Client: My target is a KTSC domain-containing protein: MKRVAVKSTSLRALGYDLDAKALEVEFHNGSQYRYEQVPAEVVQALLEADSLGRYFNQVFKAQQYPYRRID

The starting binder is a nanobody (VHH): EVQLLESGGGEVQPGGSLRLSCAASGFTISNYWLSWYRQAPGKQREWVSVIDDKGNTAYAESVKGRFTISRDNAKNTLYLQMSSLRAEDTAVYYCTSLNMDDSRREPLESYWGQGTLVTVKP

Backbone model:
């Protein structure tokens, strides 16, 4: 999965597989997570947020998508 | 200089069809995710559709089955085929681009066009 660097104090990069509806996030501490069943609309909102890191921690995580560590 | 230029908007009757185009210049769309958004008067901008660099698509529930997003990388152009148009589809439509390359040398940026107006008459 391709990943793009993001401007955030917590996240280093993220990637999304539109067909699989899978979101991968990489944190600055090196940990990596894969979230499943993530709708494209949610990822679009995350990518366009004024603060991607705040949106991820306050709004995205609240949706409780299934996830696993992948590093 | 990066530009996205929408065209193809206009007035249509309910049930009608329109095809919107978005011509990109200053960059090659091949590695970009391309999206359509719309904003009706007095409402917040809403996401309509996205097409990724591999051709996979997704749609907002309100337009599924009626709208088709497509891309022509050779013409550096994004399209939105709209059919079965309704009054609630009346809005200014914007195309956007987002670089989803895994190259960490390129910052995450979105580019936006100026918009094209679609009016569905009663």
């Amino acid at each position: 999965m391709k990943r793009v660097a993001v401007k955030s104090t917590s996240l280093r990069a993220l990637g999304y597989d539109l067909d699989a509806k899978a979101l991968e996030v990489e944190f600055h501490n090196g940990s990596q997570y894969r979230y499943e069943q993530v709708p494209a609309e949610v990822v679009q909102a995350l990518l366009e947020a004024d603060s991607l890191g705040r949106y991820f921690n306050q709004v995205f995580k609240a949706q409780q998508y299934p996830y696993r560590r992948i590093d | 200089e990066v530009q996205l230029l929408e065209s193809g908007g206009g007035e249509v009757q309910p049930g009608g069809s329109l095809r919107l185009s978005c011509a990109a210049s200053g960059f090659t769309i091949s590695n970009y995710w391309l999206s359509w958004y719309r904003q009706a008067p007095g409402k917040q901008r809403e996401w309509v559709s996205v097409i990724d660099d591999k051709g996979n698509t997704a749609y907002a529930e309100s337009v599924k089955g009626r709208f088709t997003i497509s891309r022509d990388n050779a013409k550096n152009t994004l399209y939105l085929q709209m059919s079965s148009l309704r009054a609630e589809d009346t809005a200014v439509y914007y195309c956007t681009s987002l670089n989803m390359d895994d190259s960490r040398r390129e910052p995450l940026e979105s580019y936006w066009g100026q918009g094209t107006l679609v009016t569905v008459k009663p």

Where do they meet?

Consultant: The site spans the target's N-terminal residues K2 to K7, a strand and loop around Y16 and L18, and a helical face from A40 to E48. Numbering runs sequentially along each chain, without an antibody scheme.

The binder's framework residues Y37 and W47 meet that helix. W33 in CDR1 rests against target Y16, CDR2 covers target L18 and pairs its D53 with target K2, and CDR3 lies along the target's N-terminal stretch. All structures and binding changes here are computational predictions, not observations.

Client: What does A58Y do to the binder?

Consultant: It is predicted to weaken binding greatly. A58 in CDR2 only grazes target L18 and A40, and the tyrosine variant cannot be placed reliably. There may be too little room for a ring.

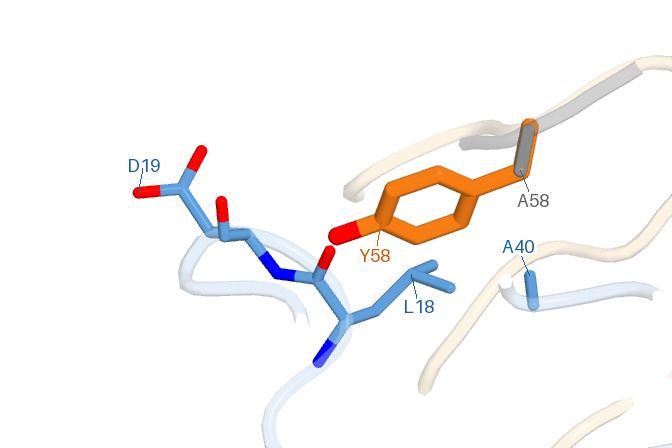
A58Y overlaid on the earlier pose, with the old side chain gray, the new one orange, and target L18, D19 and A40 blue. Each close-up shows one of several predicted models, with close polar atoms joined by dashes; some don't hold up in repeat predictions, and the text doesn't count them.

Client: And L98K?

Consultant: This is a better predicted binder and becomes the current lead. L98 in CDR3 hardly reaches target L47, whereas lysine lies against it and forms a salt bridge with target E48. A hydrocarbon stem with a positive tip seems well suited to these neighbors.

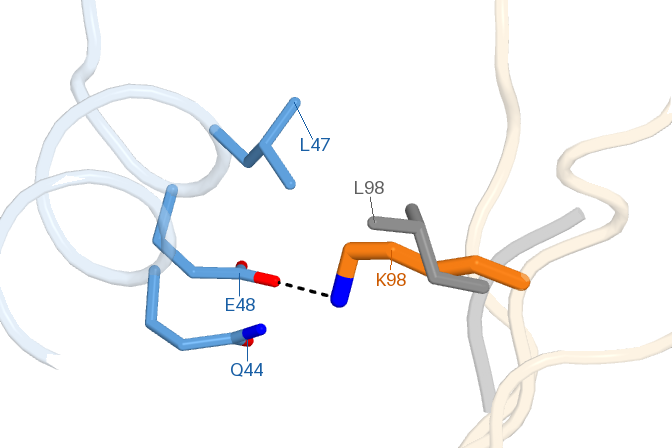
L98K with target Q44, L47 and E48.

Client: What about A58W on that lead?

Consultant: It is predicted to destabilize the complex severely. Alanine's light contact with target L18 and A40 gives way to no dependable arrangement. As with tyrosine, bulk is the likely problem.

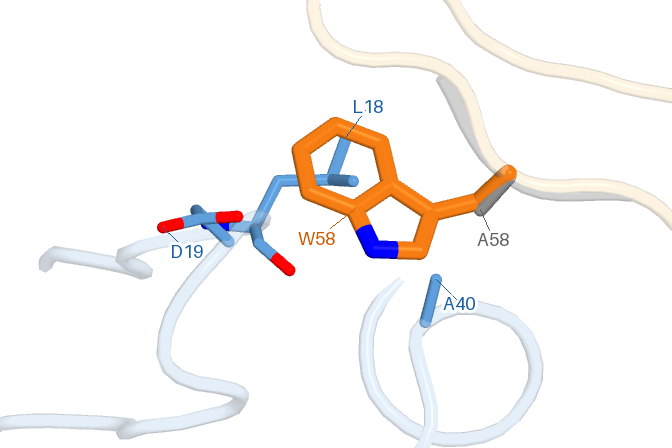
A58W overlaid on the earlier pose, with target L18, D19 and A40.

Client: How does W33V fare?

Consultant: It is a much poorer predicted binder. In the current lead, W33 presses against target Y16 and L18; with valine, the binding geometry is uncertain. A small branched side chain probably cannot cover the same surface.

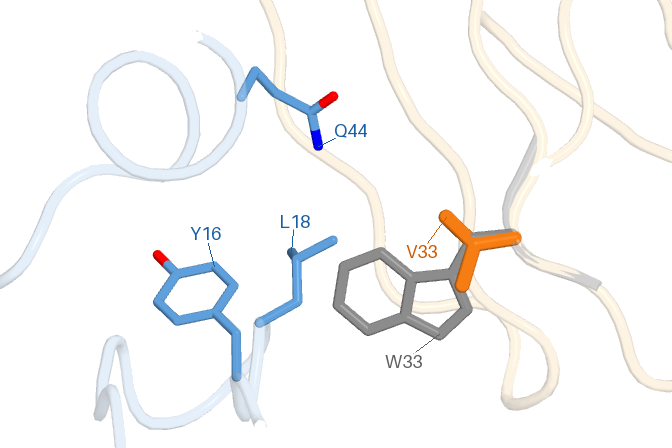
W33V overlaid on the earlier pose, with target Y16, L18 and Q44.

Client: What happens with N56S+E106V?

Consultant: The pair is predicted to strengthen binding, and both mutations join the current lead. S56 keeps asparagine's contact with target L18 and adds a hydrogen bond to target D19. In CDR3, E106 brushes target A5, while valine brushes V4 as well. Binder L108 gains contact with target V6 and L47, though binder D102 leaves target R3. The hydrogen bond is a plausible contributor, but neither mutation is tested alone.

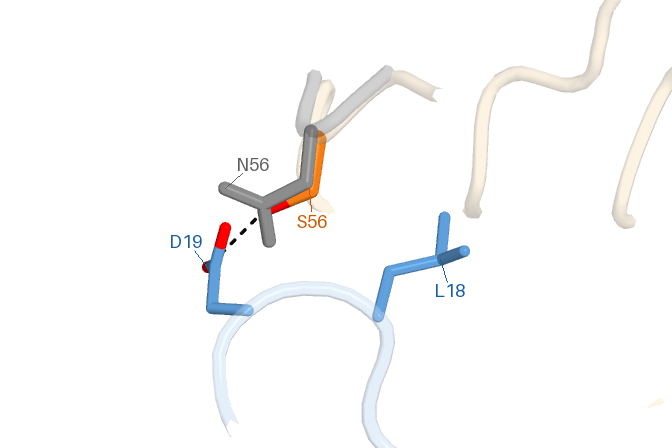
N56S with target L18 and D19.

Client: And D52I?

Consultant: Binding is predicted to weaken. Both side chains sit against target L18. Binder W33 gains target V43 and L47, and binder S35 hydrogen-bonds to target Q44, but binder V50 and L108 lose target L18 and V6, respectively. A greasier residue beside a leucine may simply rearrange the packing.

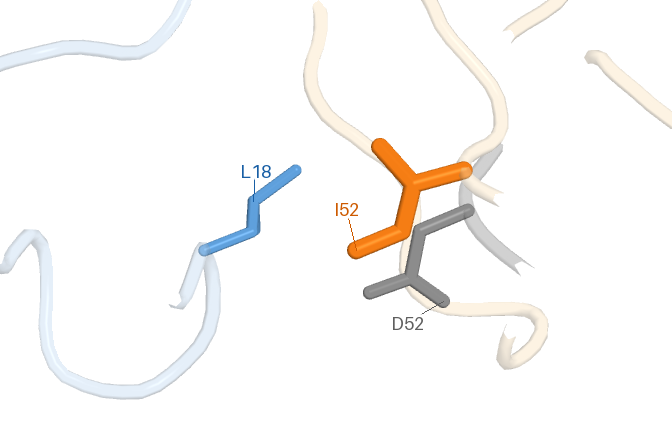
D52I with target L18.

Client: What about W33Y+R104H?

Consultant: This design is predicted to destabilize the complex greatly. The current lead has W33 against target Y16, and R104 in a salt bridge with target E26, despite the like-charged target R3 nearby. The variant has no trustworthy placement, and the mutations' effects cannot be separated.

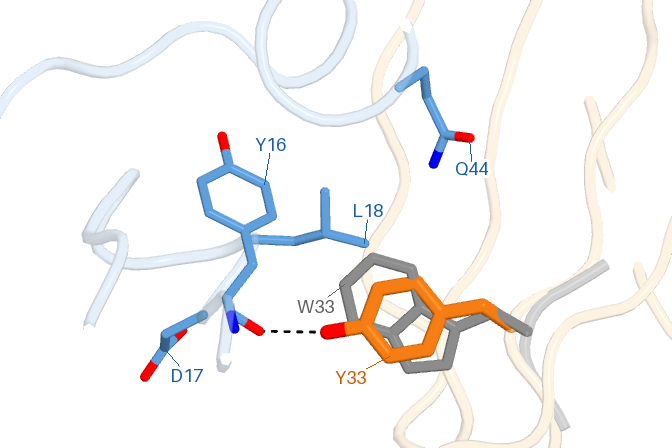
W33Y with target Y16, D17, L18 and Q44.

Client: What does N99Y do?

Consultant: It makes a far poorer predicted binder. Either residue only skims target V4, so the ring adds no evident packing, and binder L108 loses target V6. These contacts do not explain so large a drop.

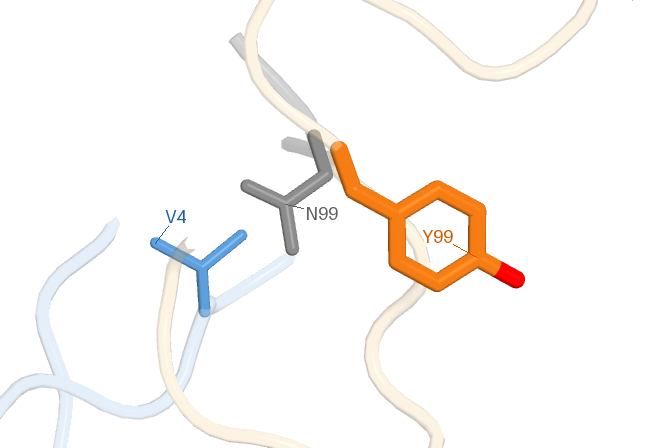
N99Y with target V4.

Client: How about W33M+D101R?

Consultant: Together they are predicted to weaken binding. Methionine trades tryptophan's packing against target Y16 for faint contact with target Q44 and L47. D101 grazes target K2, and arginine grazes K2, R3 and V4, bringing positive charge to a positive stretch. Binder S35 gains a hydrogen bond to target Q44, while binder P107 and L108 lose target K7 and L47, respectively. Either mutation could be responsible.

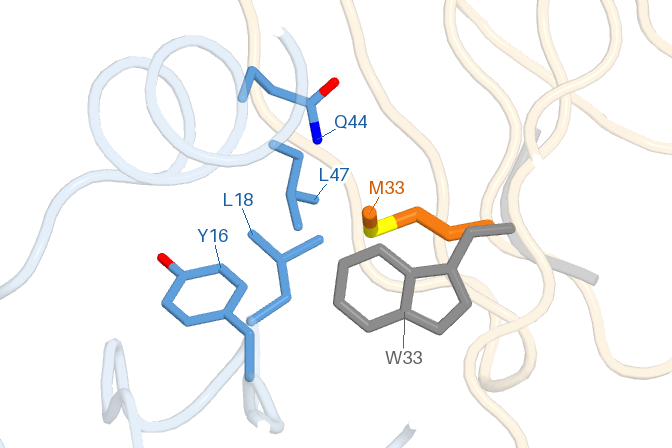
W33M with target Y16, L18, Q44 and L47.

Client: And D52S+S103G?

Consultant: That is a poorer predicted binder. Serine retains little of D52's contact with target L18, and position 103 has no lasting contact either way. Binder P107 and L108 lose target K7 and V6. Reduced packing or a floppier CDR3 might account for it.

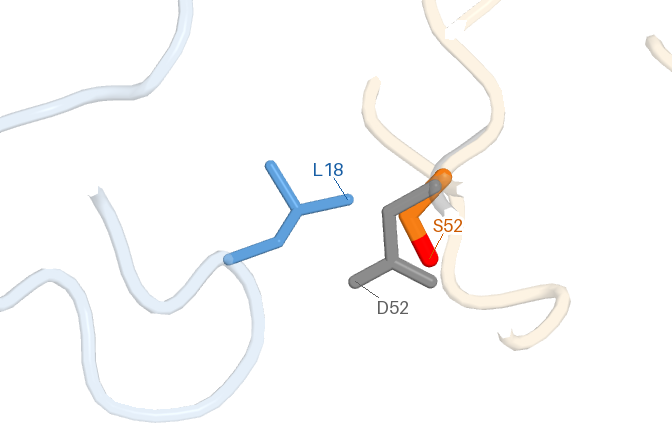
D52S with target L18.

Client: What comes of S110Y?

Consultant: It is predicted to weaken binding sharply. Serine's marginal contact with target E48 becomes full packing, and hydrogen bonds appear from binder Y37 to target E48 and from binder K98 to target Q44. Binder L108 loses target V6, but the contacts leave the large penalty unexplained. Added contacts need not mean a better design.

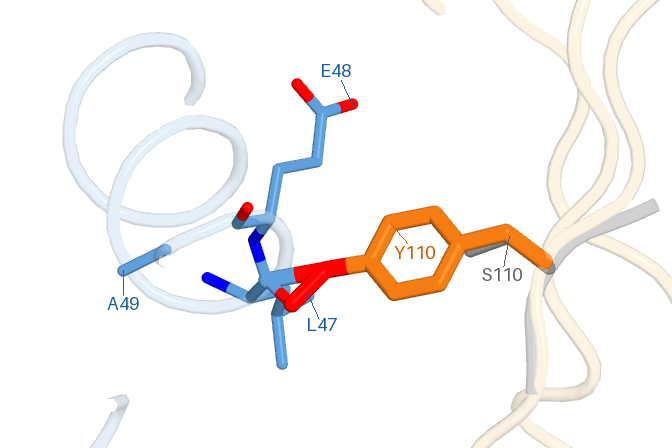
S110Y with target L47, E48 and A49.

Client: And V50A?

Consultant: The mutation is predicted to destabilize the complex substantially. V50 in CDR2 nestles against target L18, whereas alanine merely brushes target Q44. Binder W33 gains target L47 and binder S35 hydrogen-bonds to target Q44, apparently without making up for the lost hydrophobic contact.

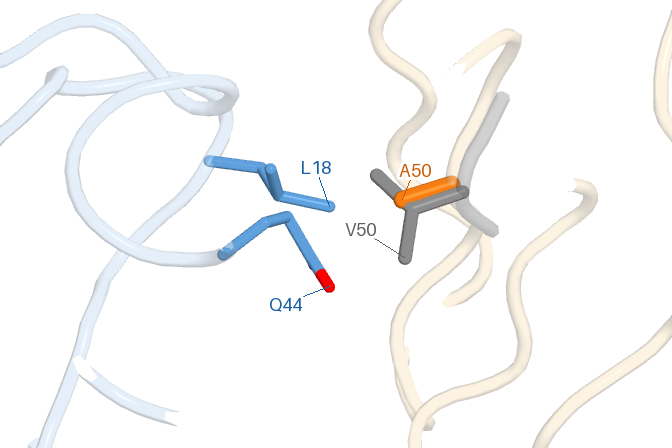
V50A with target L18 and Q44.

Client: What does R104K do?

Consultant: It gives a poorer predicted binder. Lysine keeps the charge but loses the salt bridge to target E26, retaining just a glancing contact with target A5. Binder L108 also loses target V6. Arginine's reach and broad guanidinium group may matter beyond charge.

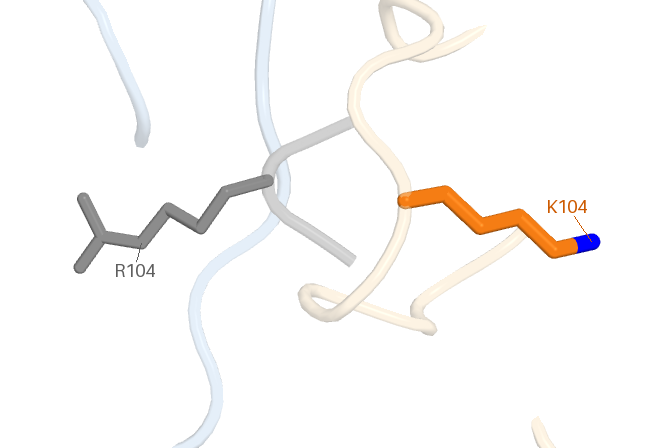
R104K, with the old binder overlaid on the new pose.

Client: How about M100W?

Consultant: It is predicted to stabilize the complex and is carried into the current lead. Methionine lies against target V4, while tryptophan also reaches K2, L14 and L47. Its broad ring appears to fill a largely hydrophobic patch where the target's N-terminus, strand and helix meet. Binder R104 gains a hydrogen bond to the backbone of target R3, although binder L108 loses target V6 and L47.

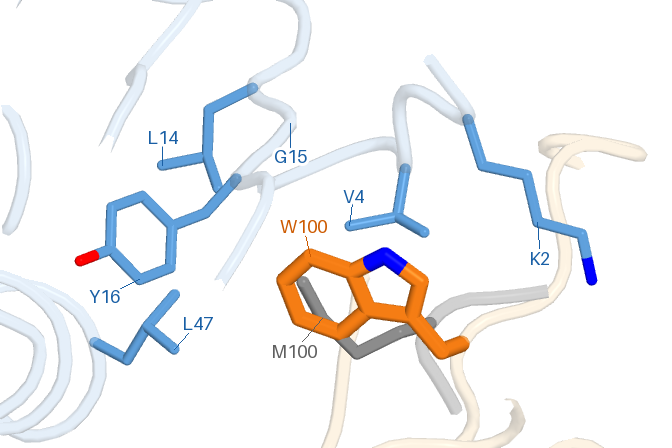
M100W with target K2, V4, L14, G15, Y16 and L47.

Client: And R104D?

Consultant: Binding is predicted to weaken greatly. Arginine engages the target's R3 backbone, A5 and E26; aspartate holds no steady contact, and binder P107 loses target V6 and K7. A short acid probably cannot span that gap, and its charge is unsuited to target E26.

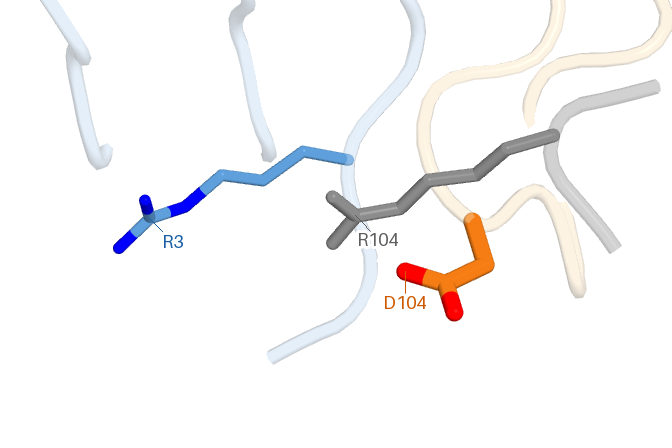
R104D with target R3, the old binder overlaid on the new pose.

Client: What about W100Y+D102Y?

Consultant: This is a much poorer predicted binder. Y100 keeps only target V4 of tryptophan's partners, while Y102 adds target V4 to aspartate's contact with target K2. The salt bridge from binder D53 to target K2 disappears, as does binder R104's hydrogen bond to target R3. The smaller ring at 100 and the lost charge at 102 could both contribute.

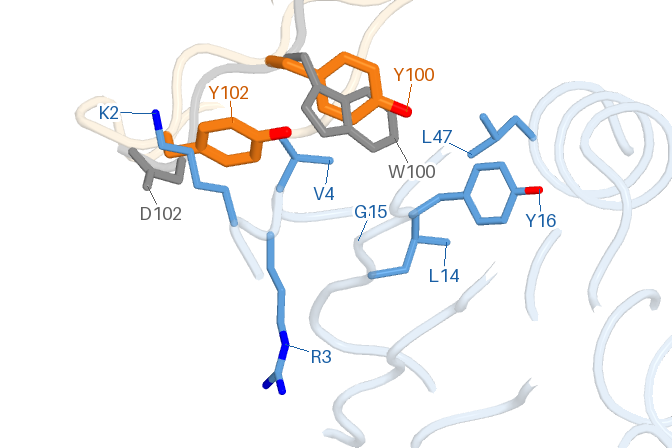
W100Y+D102Y with target K2, R3, V4, L14, G15, Y16 and L47.

Client: And W100M+R104S?

Consultant: The pair is predicted to destabilize the complex heavily. Methionine holds target V4 and L47 but gives up K2 and L14. Serine keeps none of arginine's contacts, and binder P107 loses target V6 and K7. The single mutations at these positions suggest that both changes cost something.

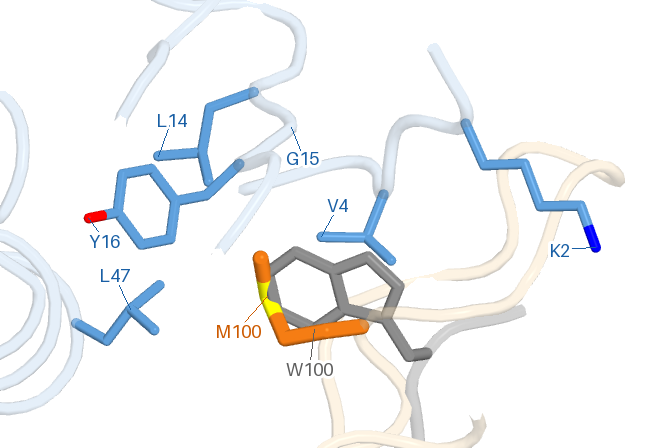
W100M with target K2, V4, L14, G15, Y16 and L47.

Client: Which design is best overall?

Consultant: L98K+N56S+E106V+M100W, a far better predicted binder than the start, with a confidently modelled interface: EVQLLESGGGEVQPGGSLRLSCAASGFTISNYWLSWYRQAPGKQREWVSVIDDKGSTAYAESVKGRFTISRDNAKNTLYLQMSSLRAEDTAVYYCTSKNWDDSRRVPLESYWGQGTLVTVKP

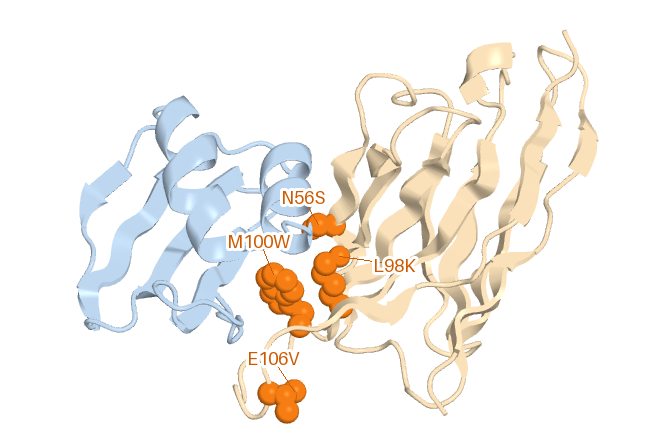
The whole final complex, with the target pale blue, the binder pale orange and side chains that differ from the start as orange spheres.

Client: So what does this target want from a binder?

Consultant: The predictions favor hydrophobic packing supported by well-placed polar partners. In CDR3, that means tryptophan at 100 across target V4, L14 and L47, lysine at 98 beside target L47 and E48, and arginine at 104 reaching target E26 and the R3 backbone. Binder P107 and L108 follow the target's N-terminal stretch, with a backbone hydrogen bond from L108 to target A5.

Elsewhere they favor tryptophan at 33 against target Y16, and valine at 50 and aspartate at 52 against target L18. Serine at 56 bonds to target D19, though its benefit is seen only alongside V106. Binder W47 on the target helix and binder D53 opposite target K2 also carry the interface, but are never varied.

The predictions argue against aromatic bulk at binder positions 58, 99 and 110, smaller side chains at 33, 50 and 100, and replacing R104, even with lysine.